Designing an antibody Fv against a DUF4258 domain-containing protein

The target, a DUF4258 domain-containing protein from Candidatus Gottesmanbacteria: MRLVFSDHAKRRMNERKISKILVKGVVEAFDYKFLDVLTKHIVFVKSMMFRREKRYIAVSVDEREEEYIVVSVHPIRDRDFSSRIESGRWI

The starting Fv, with VH and VL each numbered sequentially: VH: QVQLQQSGGGSVKPGGSLKLSCSASGFTVSNKLMSWVRQTPEKRLEWVASMNVESIIKYPDTVKGRFTISRDTVKNIVYLQMSSLRSEDTAMYYCVRYGPGSAYWGQGTTVTVSS VL: DVLLTQTPLSLPVSLGEQASISCRSSQSLVDDDGITKLEWYLQKPGQSPKLLIYKASNRASGVPDRFSGSGSGTDFTLKISRVEAEDLGIYYCFQDLSDPDTFGGGTKLEIK

Every structure and binding outcome described here is a computer prediction, not a measurement.

1. VH Glu54→Ile + VL Asp96→Glu is predicted to bind worse than the starting design. Originally, VH Glu54 in CDR-H2 hydrogen-bonds to the target's Tyr32, while VL Asp96 in CDR-L3 forms salt bridges with its Arg77 and Arg79. Isoleucine has no side-chain hydrogen bond to offer, and glutamate extends the charge farther out. The mutant cannot be placed reliably, so the cause remains open.

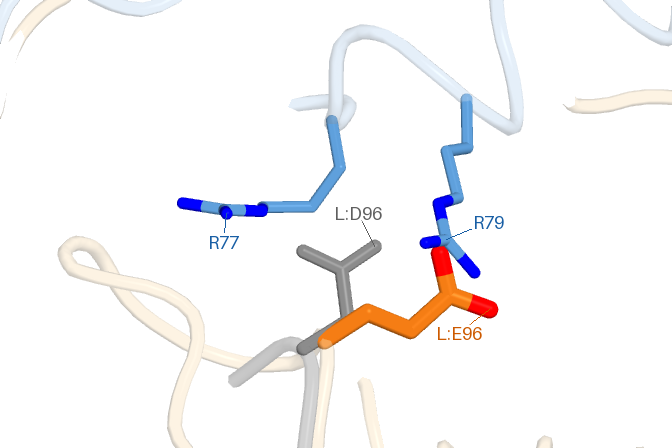
VL Asp96→Glu near the target's Arg77 and Arg79, with the old side chain gray, the new one orange and target residues blue. Dashes in these pictures mark polar contacts in a single prediction; the text goes by what most predictions agree on, which may be fewer bonds.

2. Alone, VH Glu54→Asp is predicted to boost binding. The shorter acid keeps its hydrogen bond to the target's Tyr32 and adds one to Tyr56, probably because its carboxylate sits better between these strand tyrosines. This design becomes the parent sequence, the best so far and the basis for further mutation.

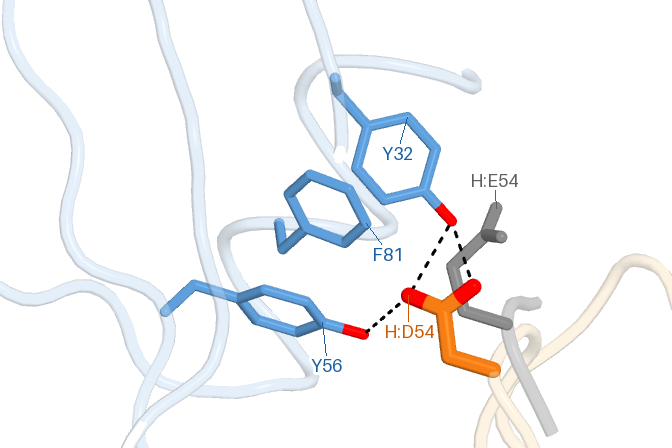
VH Glu54→Asp with the target's Tyr32, Tyr56 and Phe81.

3. With VH Ile56→Met + VL Asp99→Thr, predicted binding is essentially unchanged. Methionine in CDR-H2 retains isoleucine's contacts with the target's Lys54 and Tyr56 and also reaches Asp78. In CDR-L3, threonine gives up a salt bridge to target Arg77, but escapes the like charge of Glu53 and hydrogen-bonds to both. Gains and losses may cancel, and the parent sequence stays.

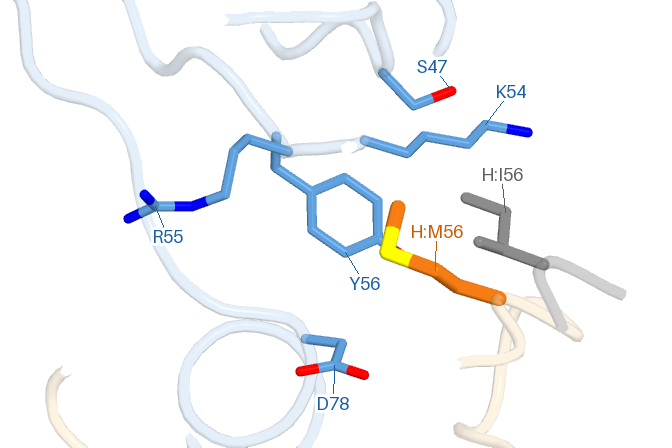
VH Ile56→Met with the target's Ser47, Lys54, Arg55, Tyr56 and Asp78.

4. VH Lys32→Asn is predicted to diminish binding. This CDR-H1 lysine lies against Glu86 on a target helix and forms a salt bridge with it, whereas the shorter, neutral asparagine makes no lasting contact. As a single mutation, it suggests that reach and positive charge matter here.

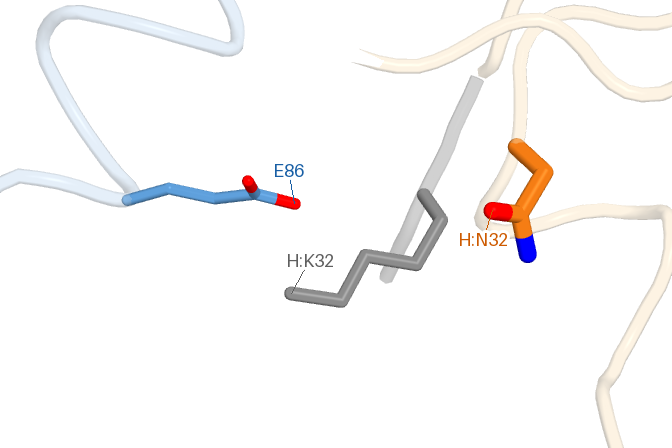
VH Lys32→Asn beside the target's Glu86.

5. VL Leu97→Asn is about level with the parent sequence by the score, and is not adopted. This CDR-L3 leucine hydrogen-bonds to the target's Arg77 through its backbone, while asparagine only grazes that residue. The leucine side chain apparently contributes little.

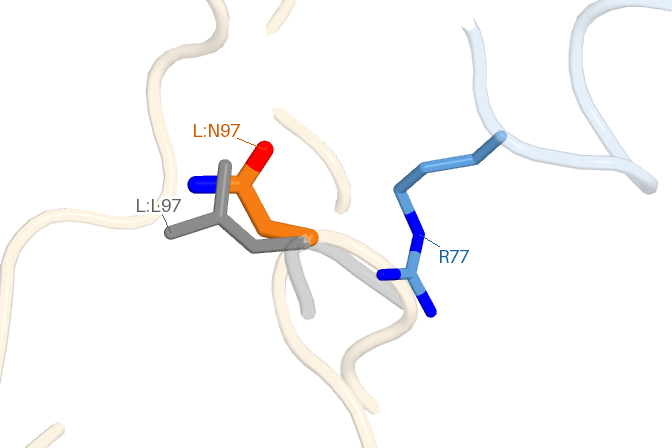
VL Leu97→Asn near the target's Arg77, with the old binder superimposed on the new pose.

6. Predicted binding is much weaker for VH Asp54→Ser + VL Leu97→Lys. The mutations remove the carboxylate that bonds to the target's Tyr32 and Tyr56, and introduce a positive charge at a position near its Arg77. Either could hurt, but no dependable complex emerges to show which does.

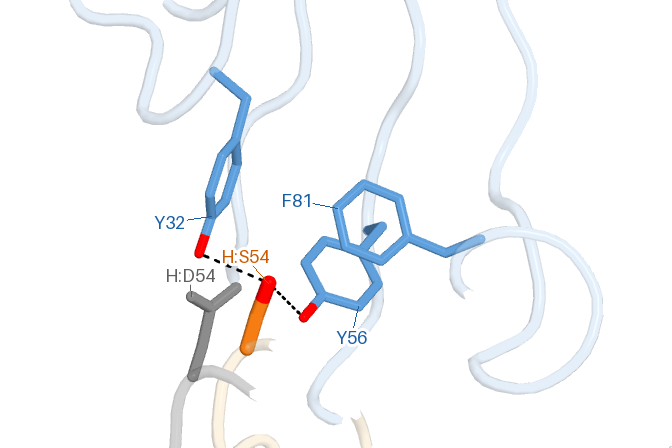
VH Asp54→Ser with the target's Tyr32, Tyr56 and Phe81.

7. The pair VL Asp33→Gly + VL Asp96→Gly is inferior by the score. In CDR-L1, glycine loses the aspartate's salt bridges to the target's helical Arg12 and Arg16, along with its contact with His74. VL Gly96 keeps the backbone hydrogen bond to target Arg77 but not the salt bridge to Arg79. VL Phe94 and VL Asp101 pick up contacts with that arginine, apparently too little to make up for the missing acids.

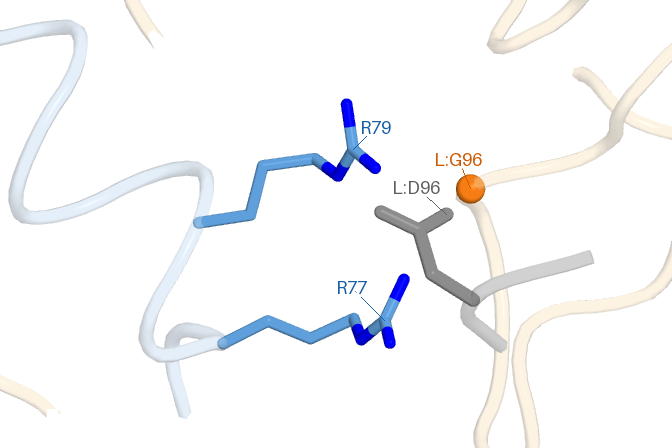
VL Asp96→Gly beside the target's Arg77 and Arg79.

8. VH Leu33→Tyr + VH Asp54→Pro is predicted to bind better and becomes the parent sequence. Tyrosine in CDR-H1 covers the target's Asp78 and Arg79, as leucine did, but with a broader, flat face. Proline still rests against target Tyr32, without aspartate's hydrogen bonds. Nearby, VH Asn52 gains hydrogen bonds to the target's Ser82 and Asp78 backbone, and the VH Val53 backbone gains one to Tyr56. The benefit may come from this rearrangement, and neither mutation can be credited separately.

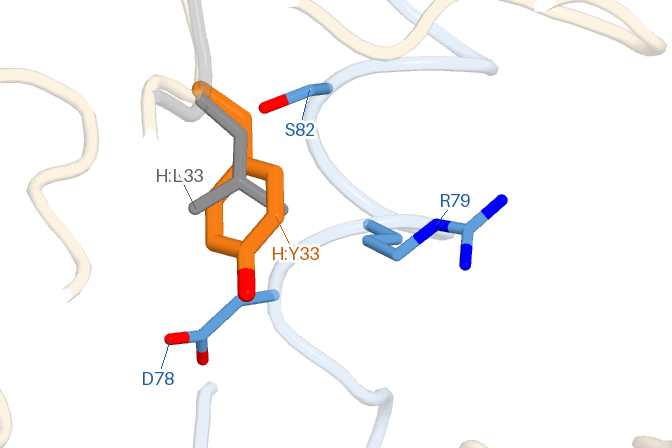
VH Leu33→Tyr with the target's Asp78, Arg79 and Ser82.

9. VL Lys37→Tyr + VL Ser98→His is predicted to diminish binding sharply. Tyrosine in CDR-L1 leans on the target's Arg77 and forfeits lysine's salt bridge to Asp80. Histidine in CDR-L3 hydrogen-bonds to target Glu53, which serine hardly reached. Meanwhile, VH Asn52 and VH Lys58 lose their hydrogen bonds to the target's Tyr56 and Lys54, suggesting that the new rings disturb the fit across both chains.

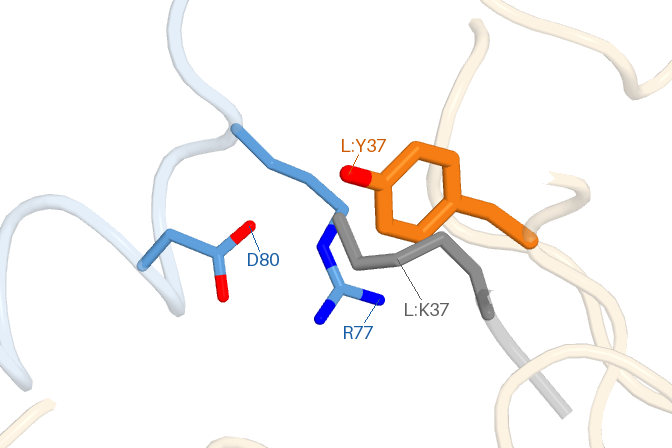
VL Lys37→Tyr near the target's Arg77 and Asp80.

10. VH Pro54→Asp + VH Lys58→Arg is superior by the score, and both mutations are carried forward. Aspartate restores the hydrogen bonds to the target's Tyr32 and Tyr56. Arginine, also in CDR-H2, keeps the salt bridge to target Asp78 and lies closely against it, though it loses lysine's contacts with Lys54 and remains near the like-charged Arg77. The restored bonds and the broad guanidinium group are both plausible contributors.

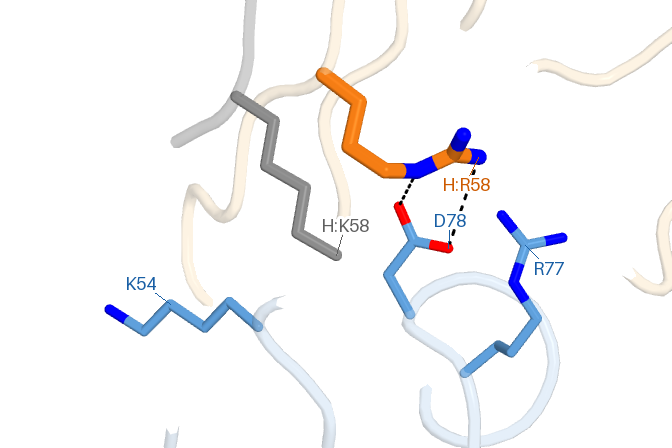
VH Lys58→Arg with the target's Lys54, Arg77 and Asp78.

11. The combination VH Tyr33→Lys + VH Asn52→Phe is predicted to bind far worse. In the parent sequence, both positions contact and hydrogen-bond to the target's Asp78, and VH Asn52 in CDR-H2 also bonds to its Tyr56. Lysine may be repelled by target Arg79, and phenylalanine may crowd a polar site. Both ideas are tentative, since the mutant's placement is uncertain.

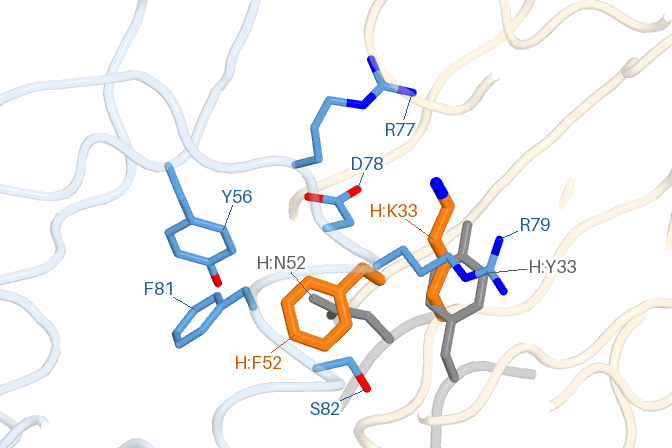
VH Asn52→Phe + VH Tyr33→Lys with the target's Tyr56, Arg77, Asp78, Arg79, Phe81 and Ser82.

12. For VH Asn52→Ser + VH Arg97→Tyr, predicted binding is stronger, giving a new parent sequence. Serine keeps the hydrogen bond to the target's Tyr56 and nestles against it, while losing the bond to the Asp78 backbone. In CDR-H3, tyrosine replaces a salt bridge to target Glu86 with a hydrogen bond and close packing. VH Arg58 now pairs with target Glu53 and bonds to the Lys54 backbone. The smaller serine may let CDR-H2 settle against the strands, although the tyrosine could equally account for the gain.

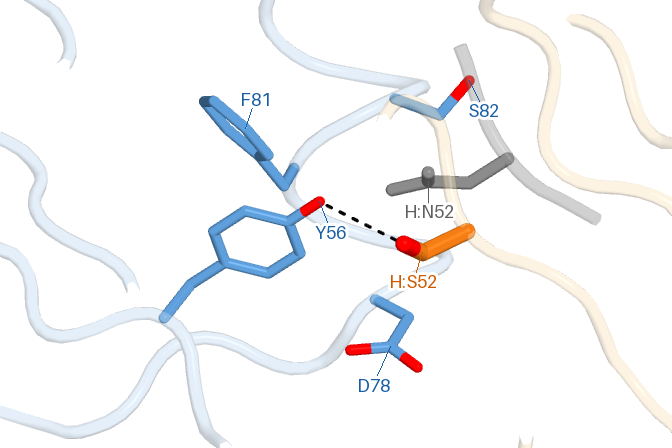
VH Asn52→Ser with the target's Tyr56, Asp78, Phe81 and Ser82.

13. VH Asp54→Tyr + VH Tyr98→Asn is markedly inferior by the score. The new tyrosine touches the target's Tyr32 and Phe81 but lacks aspartate's side-chain hydrogen bonds, and VH Ser52 loses hold of target Tyr56. Since proline was tolerated here in round 8, bulk may matter more than the missing acid. In CDR-H3, asparagine still meets target Arg79, but without an aromatic face for the guanidinium, which may also be costly.

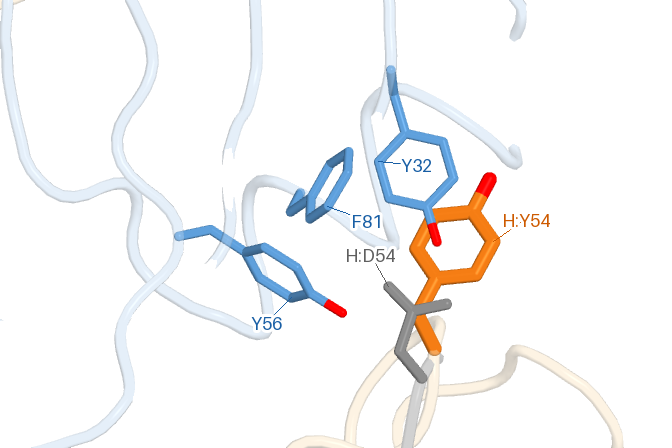
VH Asp54→Tyr among the target's Tyr32, Tyr56 and Phe81.

14. Predicted binding becomes far weaker with VL Lys37→Tyr + VL Asp96→Thr. Tyrosine contacts the target's Arg77 and Asp80, with a hydrogen bond to the latter replacing the salt bridge. Threonine only brushes target Arg77 and Arg79, both formerly paired with the aspartate, and VL Asp99 loses its bridge to Arg77 as well. Neutral groups seem to be poor substitutes on this highly charged patch.

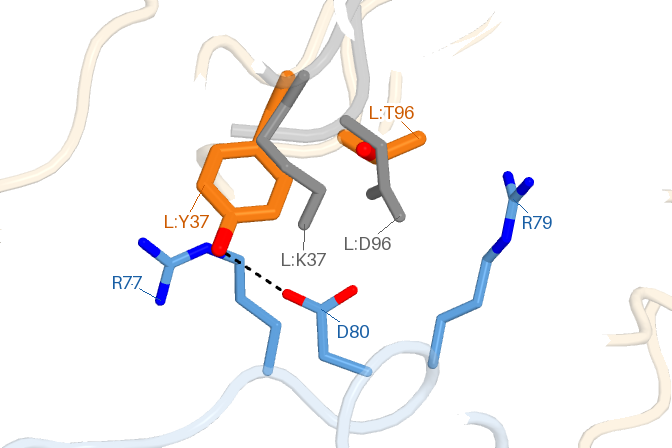
VL Asp96→Thr + VL Lys37→Tyr with the target's Arg77, Arg79 and Asp80.

15. VH Gly99→Glu + VL Asp101→Phe is predicted to bind much worse. The CDR-H3 glycine sits just within reach of the target's Glu86, which a new glutamate could repel. In CDR-L3, phenylalanine removes an acid that pairs with target Arg77. The modelled complex is too uncertain to confirm either explanation.

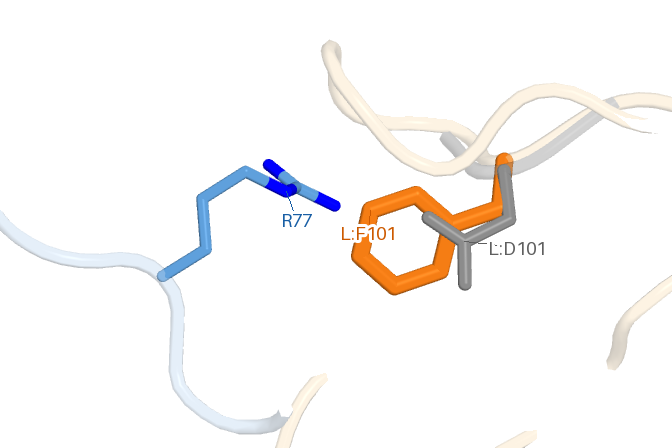
VL Asp101→Phe near the target's Arg77, with the variant superimposed on the earlier design's pose.

The best design overall is the one from round 12, which has a confidently modelled interface and is predicted to bind far better than the start. It carries VH Leu33→Tyr + VH Asn52→Ser + VH Glu54→Asp + VH Lys58→Arg + VH Arg97→Tyr, with VL unchanged.

Its sequence: VH: QVQLQQSGGGSVKPGGSLKLSCSASGFTVSNKYMSWVRQTPEKRLEWVASMSVDSIIRYPDTVKGRFTISRDTVKNIVYLQMSSLRSEDTAMYYCVYYGPGSAYWGQGTTVTVSS VL: DVLLTQTPLSLPVSLGEQASISCRSSQSLVDDDGITKLEWYLQKPGQSPKLLIYKASNRASGVPDRFSGSGSGTDFTLKISRVEAEDLGIYYCFQDLSDPDTFGGGTKLEIK

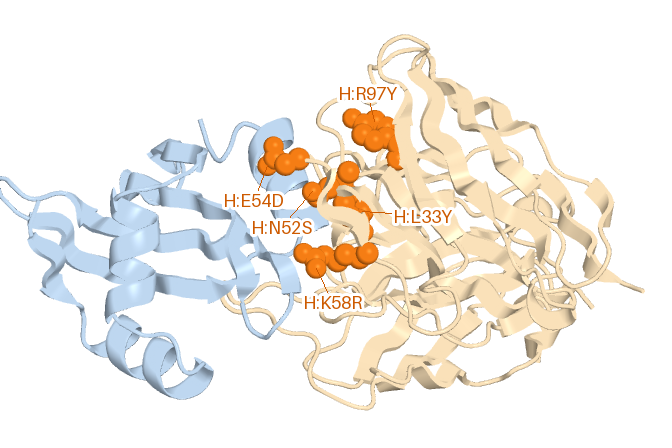
The whole final complex, with the target pale blue, the binder pale orange and side chains that differ from the start as orange spheres.

Against this target, the predictions favor keeping the charged face of VL. Its Asp96, Asp99 and Asp101 surround the target's Arg77, its Glu39 and Asp96 pair with target Arg79, and its Lys37 pairs with target Asp80. VL Asp32 and Asp33 serve the target's Arg12, Arg16 and Arg84. VL 97 and 99 appear more forgiving, accepting asparagine and threonine respectively.

In VH, the predictions favor compact polar groups, Ser52 and Asp54, at the target's strand tyrosines, and aromatic faces, Tyr33 and Tyr98, against its Arg79. VH Arg58 supplies a long positive side chain for target Glu53 and Asp78, while VH Lys32 and Tyr97 meet target Glu86.

They argue against bulky rings at VH 52, VH 54 and VL 37, removal of the acids at VL 33, 96 and 101, and new charges beside like charges on the target. These warnings rest on paired mutations, so the firmest lessons are the ones tested singly: prefer aspartate to glutamate at VH 54, and keep lysine rather than asparagine at VH 32.